# Side-chain changes in a minibinder against a putative polyketide cyclase

The target is a putative polyketide cyclase from Streptomyces coelicolor.

Target sequence: MAGHTDNEITIAAPMELVWNMTNDIEKWPGLFSEYASVEVLGRDDDKVTFRLTMHPDADGKVWSWVSERVADPVTRTVRAQRVETGPFQYMNIVWEYAETAEGTVMRWTQDFAMKPDAPVDDAWMTDNINRNSRTQMALIRDRIEQAAGERRTASVLAD

Starting binder: GLTKKDLYEIAVEALEFTFERKGDSTPEDGKEFIIKKAIEKGVSEKQAKRYLKDVLKDMGKILFFFQNQ

Predicted starting complex, target first:
């Protein structure tokens, strides 16, 4: 069967800052805890193809794969998918952003299926993705809110 | 028997086997690969089958980090 996740978080920061910080993929190692590097492999119109490299695991093994994404700043939507699918038959990702009175809501949805010979099933991976998404979204929120606070402080001191 | 390092190495190889297959694999293909690799490290088929659960667990721990992009 297939898997689906849908997670969101409210970030107390302006849309422009949230959008720019989360879509500057070459700076993802400073935004996500799990990525050691991001390498842009190519750009074709609005589509960016890139290689993600994880931090080494406990035994020093480094894992890496290629994905592609299209970020649309008019609709504040990102559509992405794995090119090197690893354990997934497919992994499709949508990021959506909306303004609210409390700040910016960032929403991640994933639609996927595990390969038949993957060591875990769709239900297990759904739980894992939800847990990791919540962890990463909270970290990203804290880092963006810190950046927003520093900009407010810098503006006050400049006056 | 197999050491923790042996089990981890088999888990890595099994994941690489999974990553490289296109779409016509079966769950038994992955299990058969693991059993084969354990036998190659010097255990009997019966012992290899008993290690299967441990290798799958190690593979799952590695996969913990592959889910967001």
């Amino acid at each position: 069967m297939a898997g689906h996740t849908d997670n969101e978080i409210t970030i107390a920061a302006p849309m422009e800052l949230v959008w720019n910080m989360t879509n500057d993929i070459e700076k993802w190692p400073g935004l996500f805890s799990e990525y050691a590097s991001v390498e842009v492999l190519g750009r074709d119109d609005d589509k960016v193809t890139f290689r993600l490299t994880m931090h080494p695991d406990a035994d020093g093994k480094v894992w890496s794969w290629v994905s592609e994404r299209v970020a649309d700043p008019v609709t504040r939507t990102v559509r992405a998918q794995r090119v090197e699918t690893g354990p997934f038959q497919y992994m499709n990702i949508v990021w959506e952003y909306a303004e609210t009175a409390e700040g910016t809501v960032m929403r991640w949805t994933q639609d996927f299926a595990m390969k038949p010979d993957a060591p875990v099933d769709d239900a297990w991976m759904t739980d894992n993705i939800n847990r990791n998404s919540r962890t990463q979204m909270a970290l990203i929120r804290d880092r963006i809110e810190q950046a927003a606070g520093e900009r407010r402080t810098a503006s006050v001191l400049a006056d | 028997g197999l050491t923790k390092k042996d089990l981890y190495e088999i888990a890595v190889e099994a994941l690489e086997f999974t990553f490289e297959r296109k779409g016509d694999s079966t769950p038994e293909d992955g299990k058969e690969f693991i059993i084969k690799k354990a036998i190659e490290k010097g255990v009997s088929e019966k012992q290899a089958k008993r290690y299967l659960k441990d290798v799958l667990k190690d593979m799952g721990k590695i996969l913990f980090f592959f889910q967001n992009q």

All structures and binding effects described here are computed predictions, not laboratory measurements.

## 1. Positions 18, 64 and 67

Relative to the starting binder, changing threonine 18 to isoleucine, phenylalanine 64 to lysine and glutamine 67 to glycine makes the predicted interaction much stronger. Ile18, in helix 1, keeps a backbone hydrogen bond to target Lys115 and adds packing against it. In helix 3, Lys64 rests on target Trp124 and forms a backbone hydrogen bond with Asn128, residues that Phe64 only grazed. Gly67 trades glutamine's contacts for a backbone hydrogen bond to target Asn132. No change can be credited alone, and all three enter the incumbent, the best design so far.

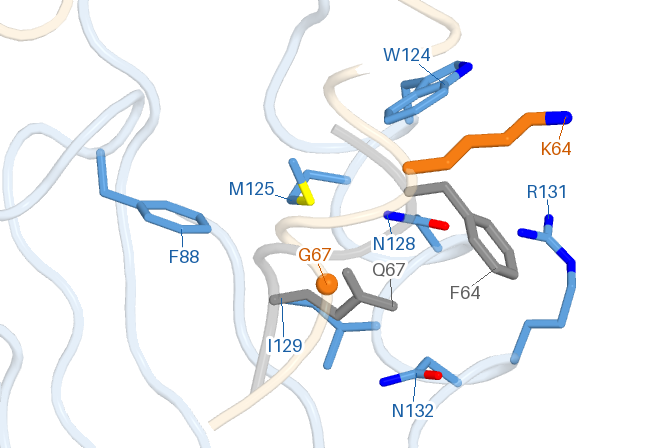
Glutamine 67 to glycine and phenylalanine 64 to lysine, with old side chains gray, new ones orange, and target residues including Trp124, Asn128 and Asn132 blue. The close-ups each come from a single predicted structure, whose polar contacts are dashed; the description keeps to bonds found in a majority of the models.

## 2. Positions 23 and 59

With glycine 23 and methionine 59 both changed to leucine, the binder's predicted hold is far weaker. In the incumbent, Gly23 skims target Gln89, Lys115 and Pro116, while Met59 lies against target Pro119. The candidate cannot be placed reliably, so there are no new contacts to interpret. The incumbent stays.

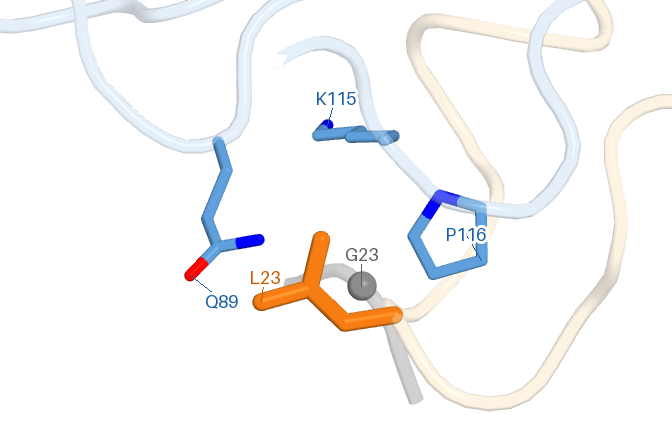
Glycine 23 to leucine, near target Gln89, Lys115 and Pro116.

## 3. Position 68

Put simply, changing asparagine 68 to valine is predicted to leave the binder sticking about as before. Asn68, in the binder's tail, hydrogen-bonds to target Arg82 and Gln110. Valine bonds to Arg82 through the backbone, loses Gln110 and adds packing on target Tyr35 and Met54. Nonpolar gains may offset polar losses, and asparagine is retained.

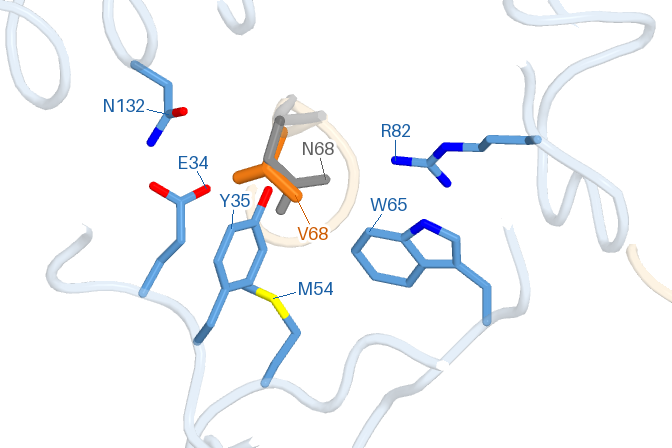
Asparagine 68 to valine, near target Tyr35, Met54 and Arg82.

## 4. Position 8

Against the incumbent, changing tyrosine 8 to arginine makes the modelled interaction neither clearly stronger nor weaker. Tyrosine, in helix 1, hydrogen-bonds to target Asp57 and leans on Asp59 and Lys61. Arginine forms salt bridges with both aspartates, but the cost of pulling charges out of water may cancel the benefit. Tyrosine stays.

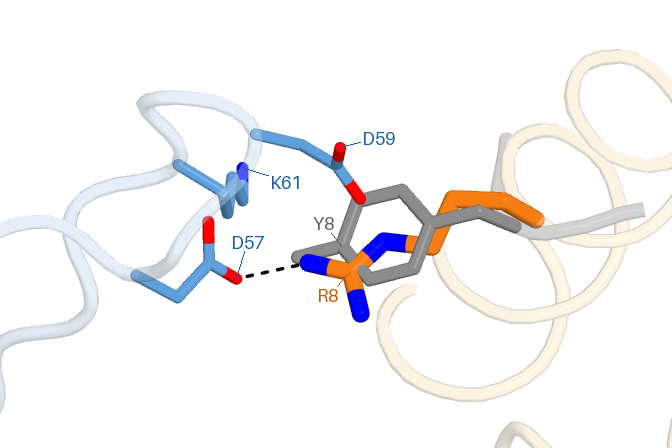
Tyrosine 8 to arginine, beside target Asp57, Asp59 and Lys61.

## 5. Positions 65 and 66

In the candidate changing phenylalanine 65 to arginine and phenylalanine 66 to methionine, the computed hold is slightly stronger. Arg65 gives up packing on target Asp57 and only brushes Met54, while Met66 keeps target Trp63 but loses Pro87. The benefit may lie elsewhere, as binder Leu15 gains target Pro119 and binder Lys64 gains target Arg131. This candidate becomes the incumbent.

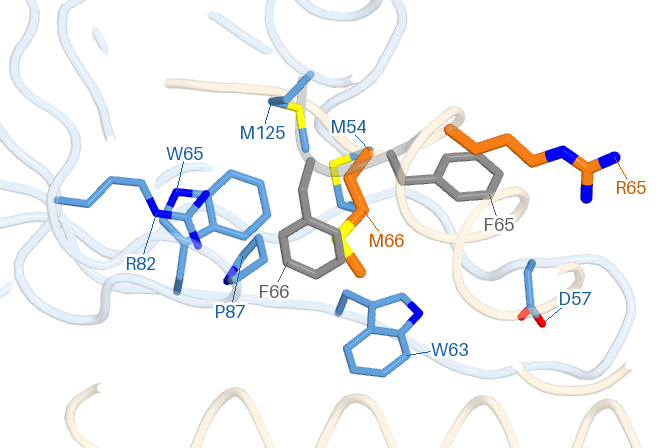
Phenylalanine 65 to arginine and phenylalanine 66 to methionine, with target Met54, Asp57, Trp63 and Pro87.

## 6. Positions 60, 64 and 69

Changing glycine 60 to valine, lysine 64 to glutamate and glutamine 69 to phenylalanine leaves the binder sticking about as tightly in the prediction. Val60 reaches target Val120 and Trp124, and Glu64 keeps Trp124 but loses target Arg131. The binder's terminal Gln69 sits among target Trp28, Phe32, Tyr35 and Trp95. Phenylalanine adds target Ile93 and Trp108 but sacrifices the hydrogen bond to Trp95, possibly an even exchange. None of these changes is kept.

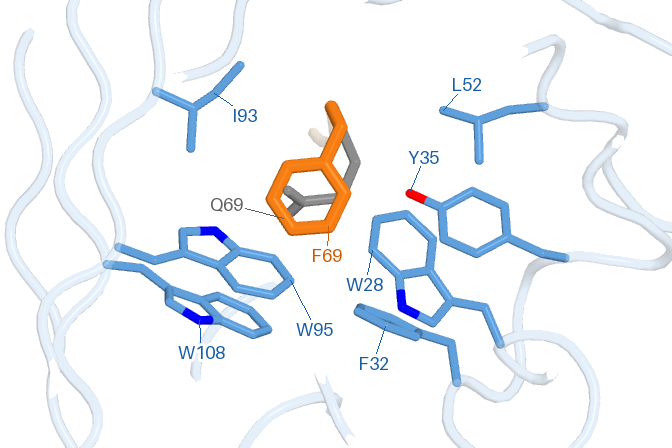
Glutamine 69 to phenylalanine, among target Trp28, Phe32, Tyr35, Trp95 and Trp108.

## 7. Positions 21, 59 and 65

Compared with the incumbent, changing arginine 21 to aspartate, methionine 59 to leucine and arginine 65 to tryptophan makes the predicted interaction far weaker. The binder shifts, with Trp65 lying against target Glu34 and Met54. Binder positions 19 and 21 lose their backbone hydrogen bonds to target Lys115, and Leu59 scarcely reaches target Pro119. A loosened grip on this target loop may explain the drop, though no single change is isolated. The incumbent stands.

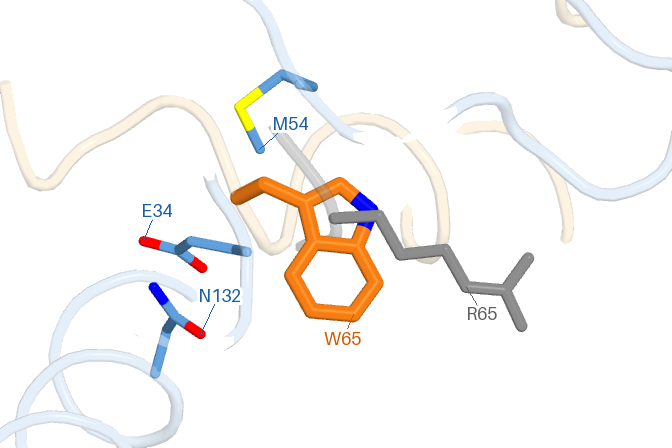
Arginine 65 to tryptophan near target Glu34 and Met54, with the old binder overlaid on the new pose.

## 8. Positions 8, 23 and 25

After changing tyrosine 8 to asparagine, glycine 23 to glutamine and serine 25 to leucine, the binder's expected hold is essentially unchanged. Asn8 hydrogen-bonds to target Asp59 instead of Asp57. In the loop after helix 1, Gln23 meets target Gln89, and Leu25 touches target Asp117 without serine's hydrogen bond. Position 23 can apparently accommodate some side chains, but the candidate is not adopted.

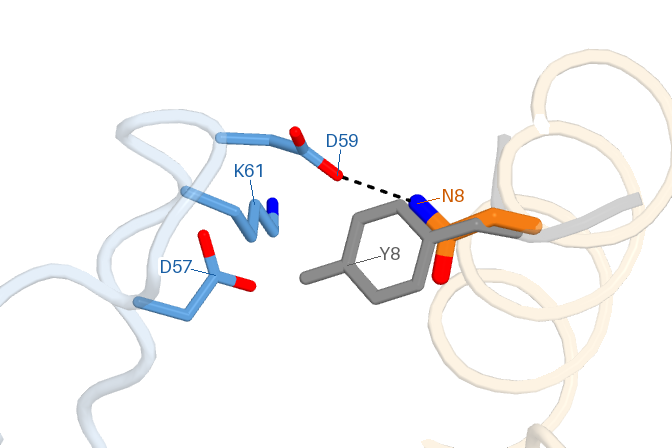
Tyrosine 8 to asparagine, beside target Asp57, Asp59 and Lys61.

## 9. Positions 40 and 69

Changing glutamate 40 to alanine and glutamine 69 to leucine is predicted to make the binder stick less tightly. Position 40, in helix 2, has no lasting target contact either way. Leu69 stays in the aromatic pocket but loses hydrogen bonds to target Trp95 and Ser67. Phenylalanine kept the Ser67 backbone bond and reached target Trp108, so leucine may compensate less well, although an indirect effect of Ala40 remains possible. Both changes are dropped.

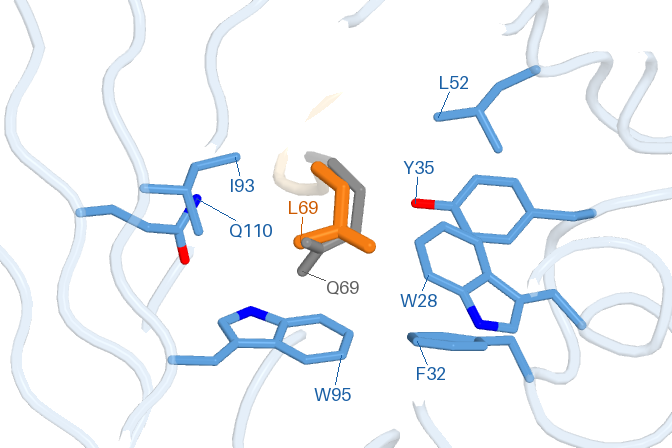
Glutamine 69 to leucine, among target Trp28, Phe32, Ile93 and Trp95.

## 10. Positions 25 and 67

Relative to the incumbent, changing serine 25 and glycine 67 to asparagine weakens the computed interaction. Asn25 preserves serine's contacts with target Asp117. Asn67 settles against target Glu34, Tyr35 and Trp65, but its neighbour, binder Asn68, loses hydrogen bonds to target Gln110 and Asn132. As in the first candidate, glycine may let the tail sit more comfortably, though neither comparison isolates it. The incumbent is retained.

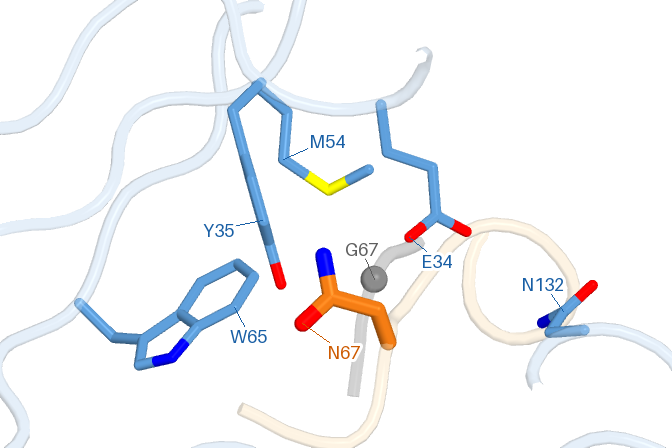
Glycine 67 to asparagine, near target Glu34, Tyr35 and Trp65.

## 11. Positions 21, 25 and 60

In the candidate changing arginine 21 to serine, serine 25 to leucine and glycine 60 to isoleucine, the predicted hold is about the same. Ser21 preserves the backbone hydrogen bond to target Lys115, which therefore does not require arginine. Ile60 adds packing on target Pro119, Val120 and Trp124, perhaps balanced by Leu25 losing the hydrogen bond to target Asp117 and binder Lys64 leaving target Arg131. Nothing carries forward.

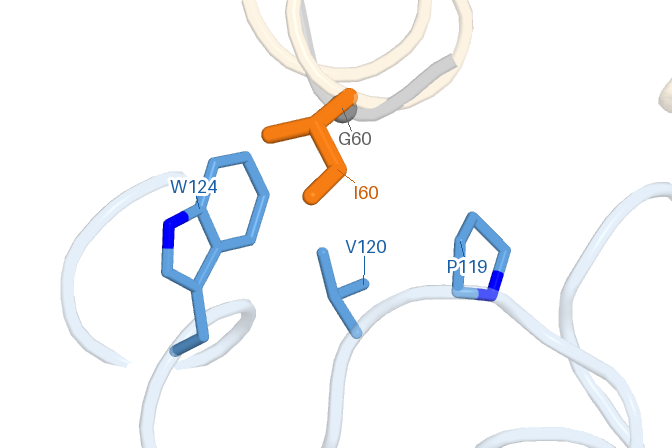
Glycine 60 to isoleucine, beside target Pro119, Val120 and Trp124.

## 12. Position 59

Put simply, changing methionine 59 to isoleucine makes the modelled binder stick less tightly. Isoleucine still touches target Pro119, but binder Leu15 and Leu63 lose that proline while binder Ile18 gains it. Flexible, unbranched methionine may fit this cluster better than a branched side chain, which would also agree with both Leu59 candidates. Methionine stays.

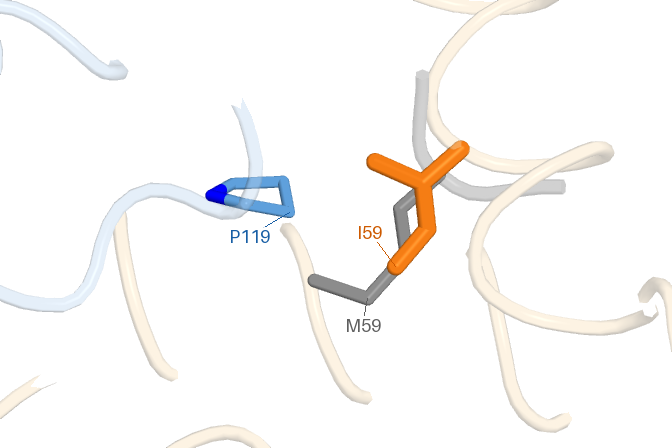
Methionine 59 to isoleucine, beside target Pro119.

## 13. Positions 18 and 23

Against the incumbent, changing isoleucine 18 to lysine and glycine 23 to aspartate makes the predicted interaction much weaker. Lys18 gains a salt bridge to target Asp117 and extra packing, while Asp23 finds no stable partner. Binder Phe19 loses its backbone bond to target Lys115, and binder Pro27 leaves target Pro116. These mixed contacts do not readily explain so large a drop. Neither change is kept.

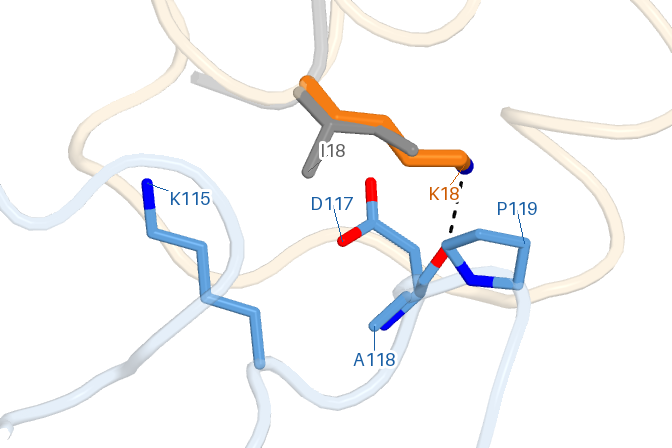
Isoleucine 18 to lysine, with target Lys115, Asp117, Ala118 and Pro119.

## 14. Positions 12 and 22

With valine 12 and lysine 22 both changed to methionine, the computed hold is far weaker. Met22 loses the backbone hydrogen bond to target Gln89. Met12 still meets target Lys61 and Trp63, but binder Glu16 loses its salt bridge to the former and binder Leu15 its packing on the latter. The longer side chain may displace helix 1, though either change could be responsible. The incumbent remains.

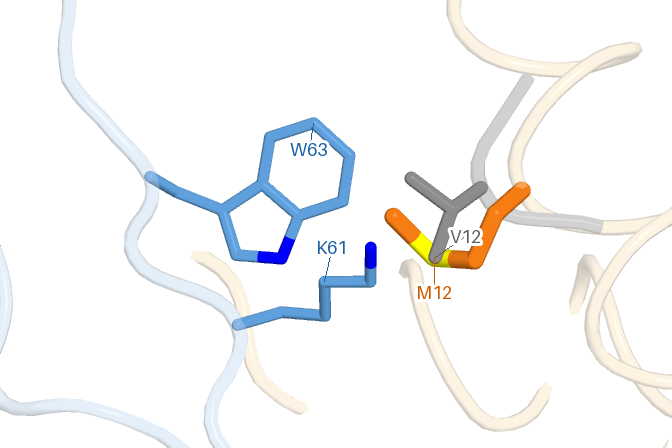
Valine 12 to methionine, beside target Lys61 and Trp63.

## 15. Position 30

Changing glycine 30 to valine is predicted to make the binder stick slightly more tightly. Gly30, in helix 2, has no consistent target contact. Valine reaches target Asp117, as does binder Pro27 now, while binder Ser25 loses its packing there. The added surface may help, and replacing glycine may also steady the helix. Val30 joins the incumbent.

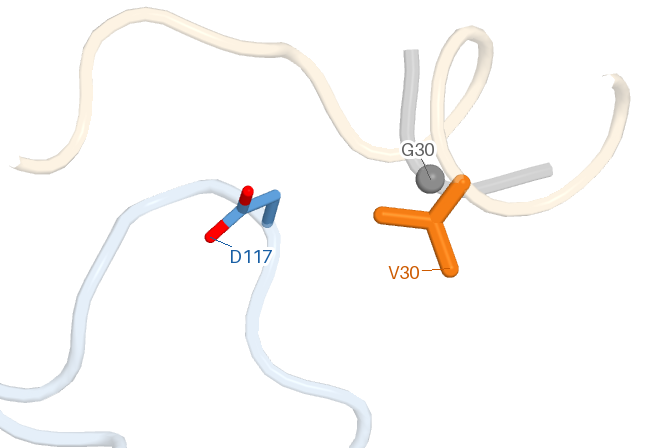
Glycine 30 to valine, beside target Asp117.

## 16. Position 69

Relative to the new incumbent, changing glutamine 69 to phenylalanine leaves the predicted interaction about as strong. The ring gains target Ile93, Trp108 and Gln110, but gives up Trp28, Tyr35 and the hydrogen bond to Trp95. Made alone, this change supports the idea that the pocket accepts an amide or an aromatic ring about equally. Glutamine stays.

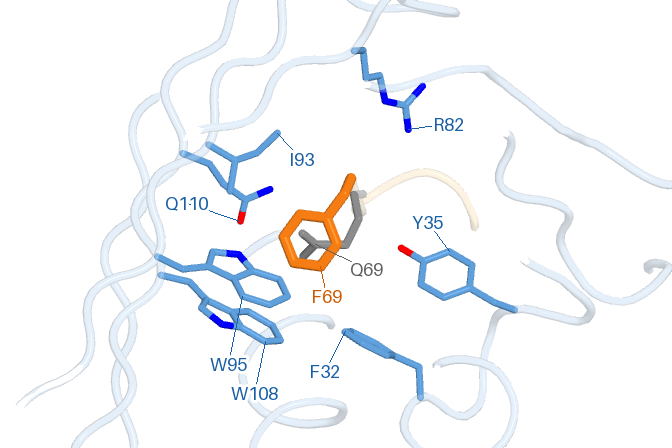
Glutamine 69 to phenylalanine, among target Phe32, Ile93, Trp95 and Trp108.

## 17. Positions 63 and 66

In the candidate changing leucine 63 to asparagine and methionine 66 to tryptophan, the expected hold is far weaker. The incumbent's Leu63 nestles among target Pro87, Pro119 and Trp124, and its Met66 touches target Trp63. A polar amide may suit that nonpolar patch poorly, and tryptophan may crowd its site, but no dependable bound arrangement emerges to check either idea. Both changes are rejected.

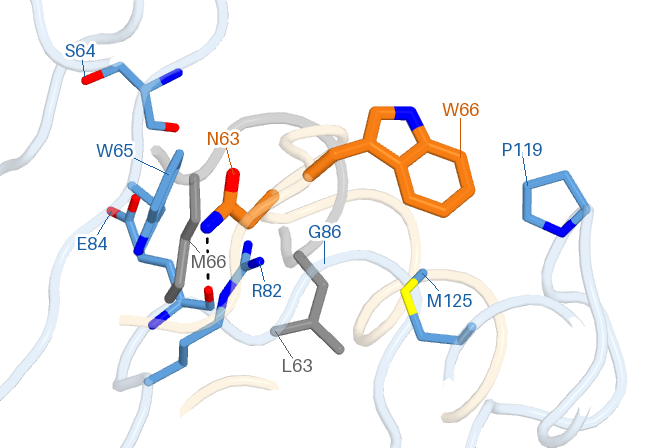
Leucine 63 to asparagine and methionine 66 to tryptophan near target Trp65, Arg82 and Pro119, with the old binder overlaid on the new pose.

## The resulting design

The best design overall is candidate 15, predicted to bind far better than the start, with a confidently modelled interface. It carries Ile18, Lys64 and Gly67 from candidate 1, Arg65 and Met66 from candidate 5, and Val30.

Final sequence: GLTKKDLYEIAVEALEFIFERKGDSTPEDVKEFIIKKAIEKGVSEKQAKRYLKDVLKDMGKILKRMGNQ

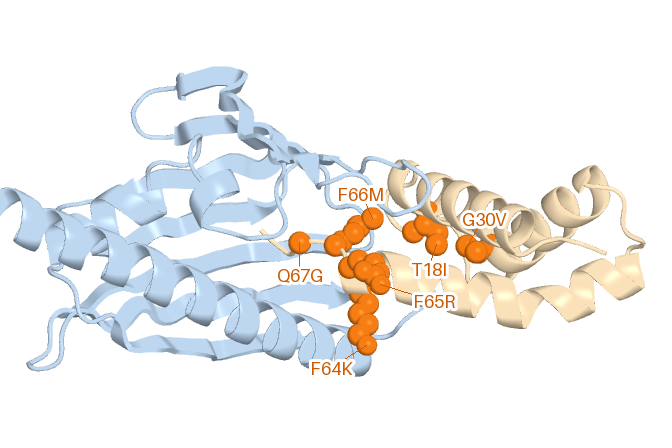
The final complex, with the target pale blue, the binder pale orange and side chains that differ from the start as orange spheres.

## What this target wants

The predictions favor a binder that surrounds the target loop from Lys115 to Pro119. Binder Ile18, Phe19 and Arg21 supply backbone hydrogen bonds, while nonpolar Leu15, Pro27, Val30, Met59 and Leu63 supply packing. Target Trp63 gathers another nonpolar cluster, made of binder Val12, Leu15, Phe19, Ile62 and Met66, beside the salt bridge from binder Glu16 to target Lys61.

In the binder's tail, they favor glycine at 67 and glutamine or phenylalanine at 69 for the aromatic pocket. Positions 8, 60 and 68 appear more forgiving.

They disfavor branched replacements for Met59. With less certainty, because the changes came in groups, they also argue against methionine at 12 or 22, lysine at 18, aspartate at 21 or 23, leucine at 23 or 69, asparagine at 63 or 67, and tryptophan at 65 or 66. An added contact often brings no predicted gain when neighbouring residues lose theirs.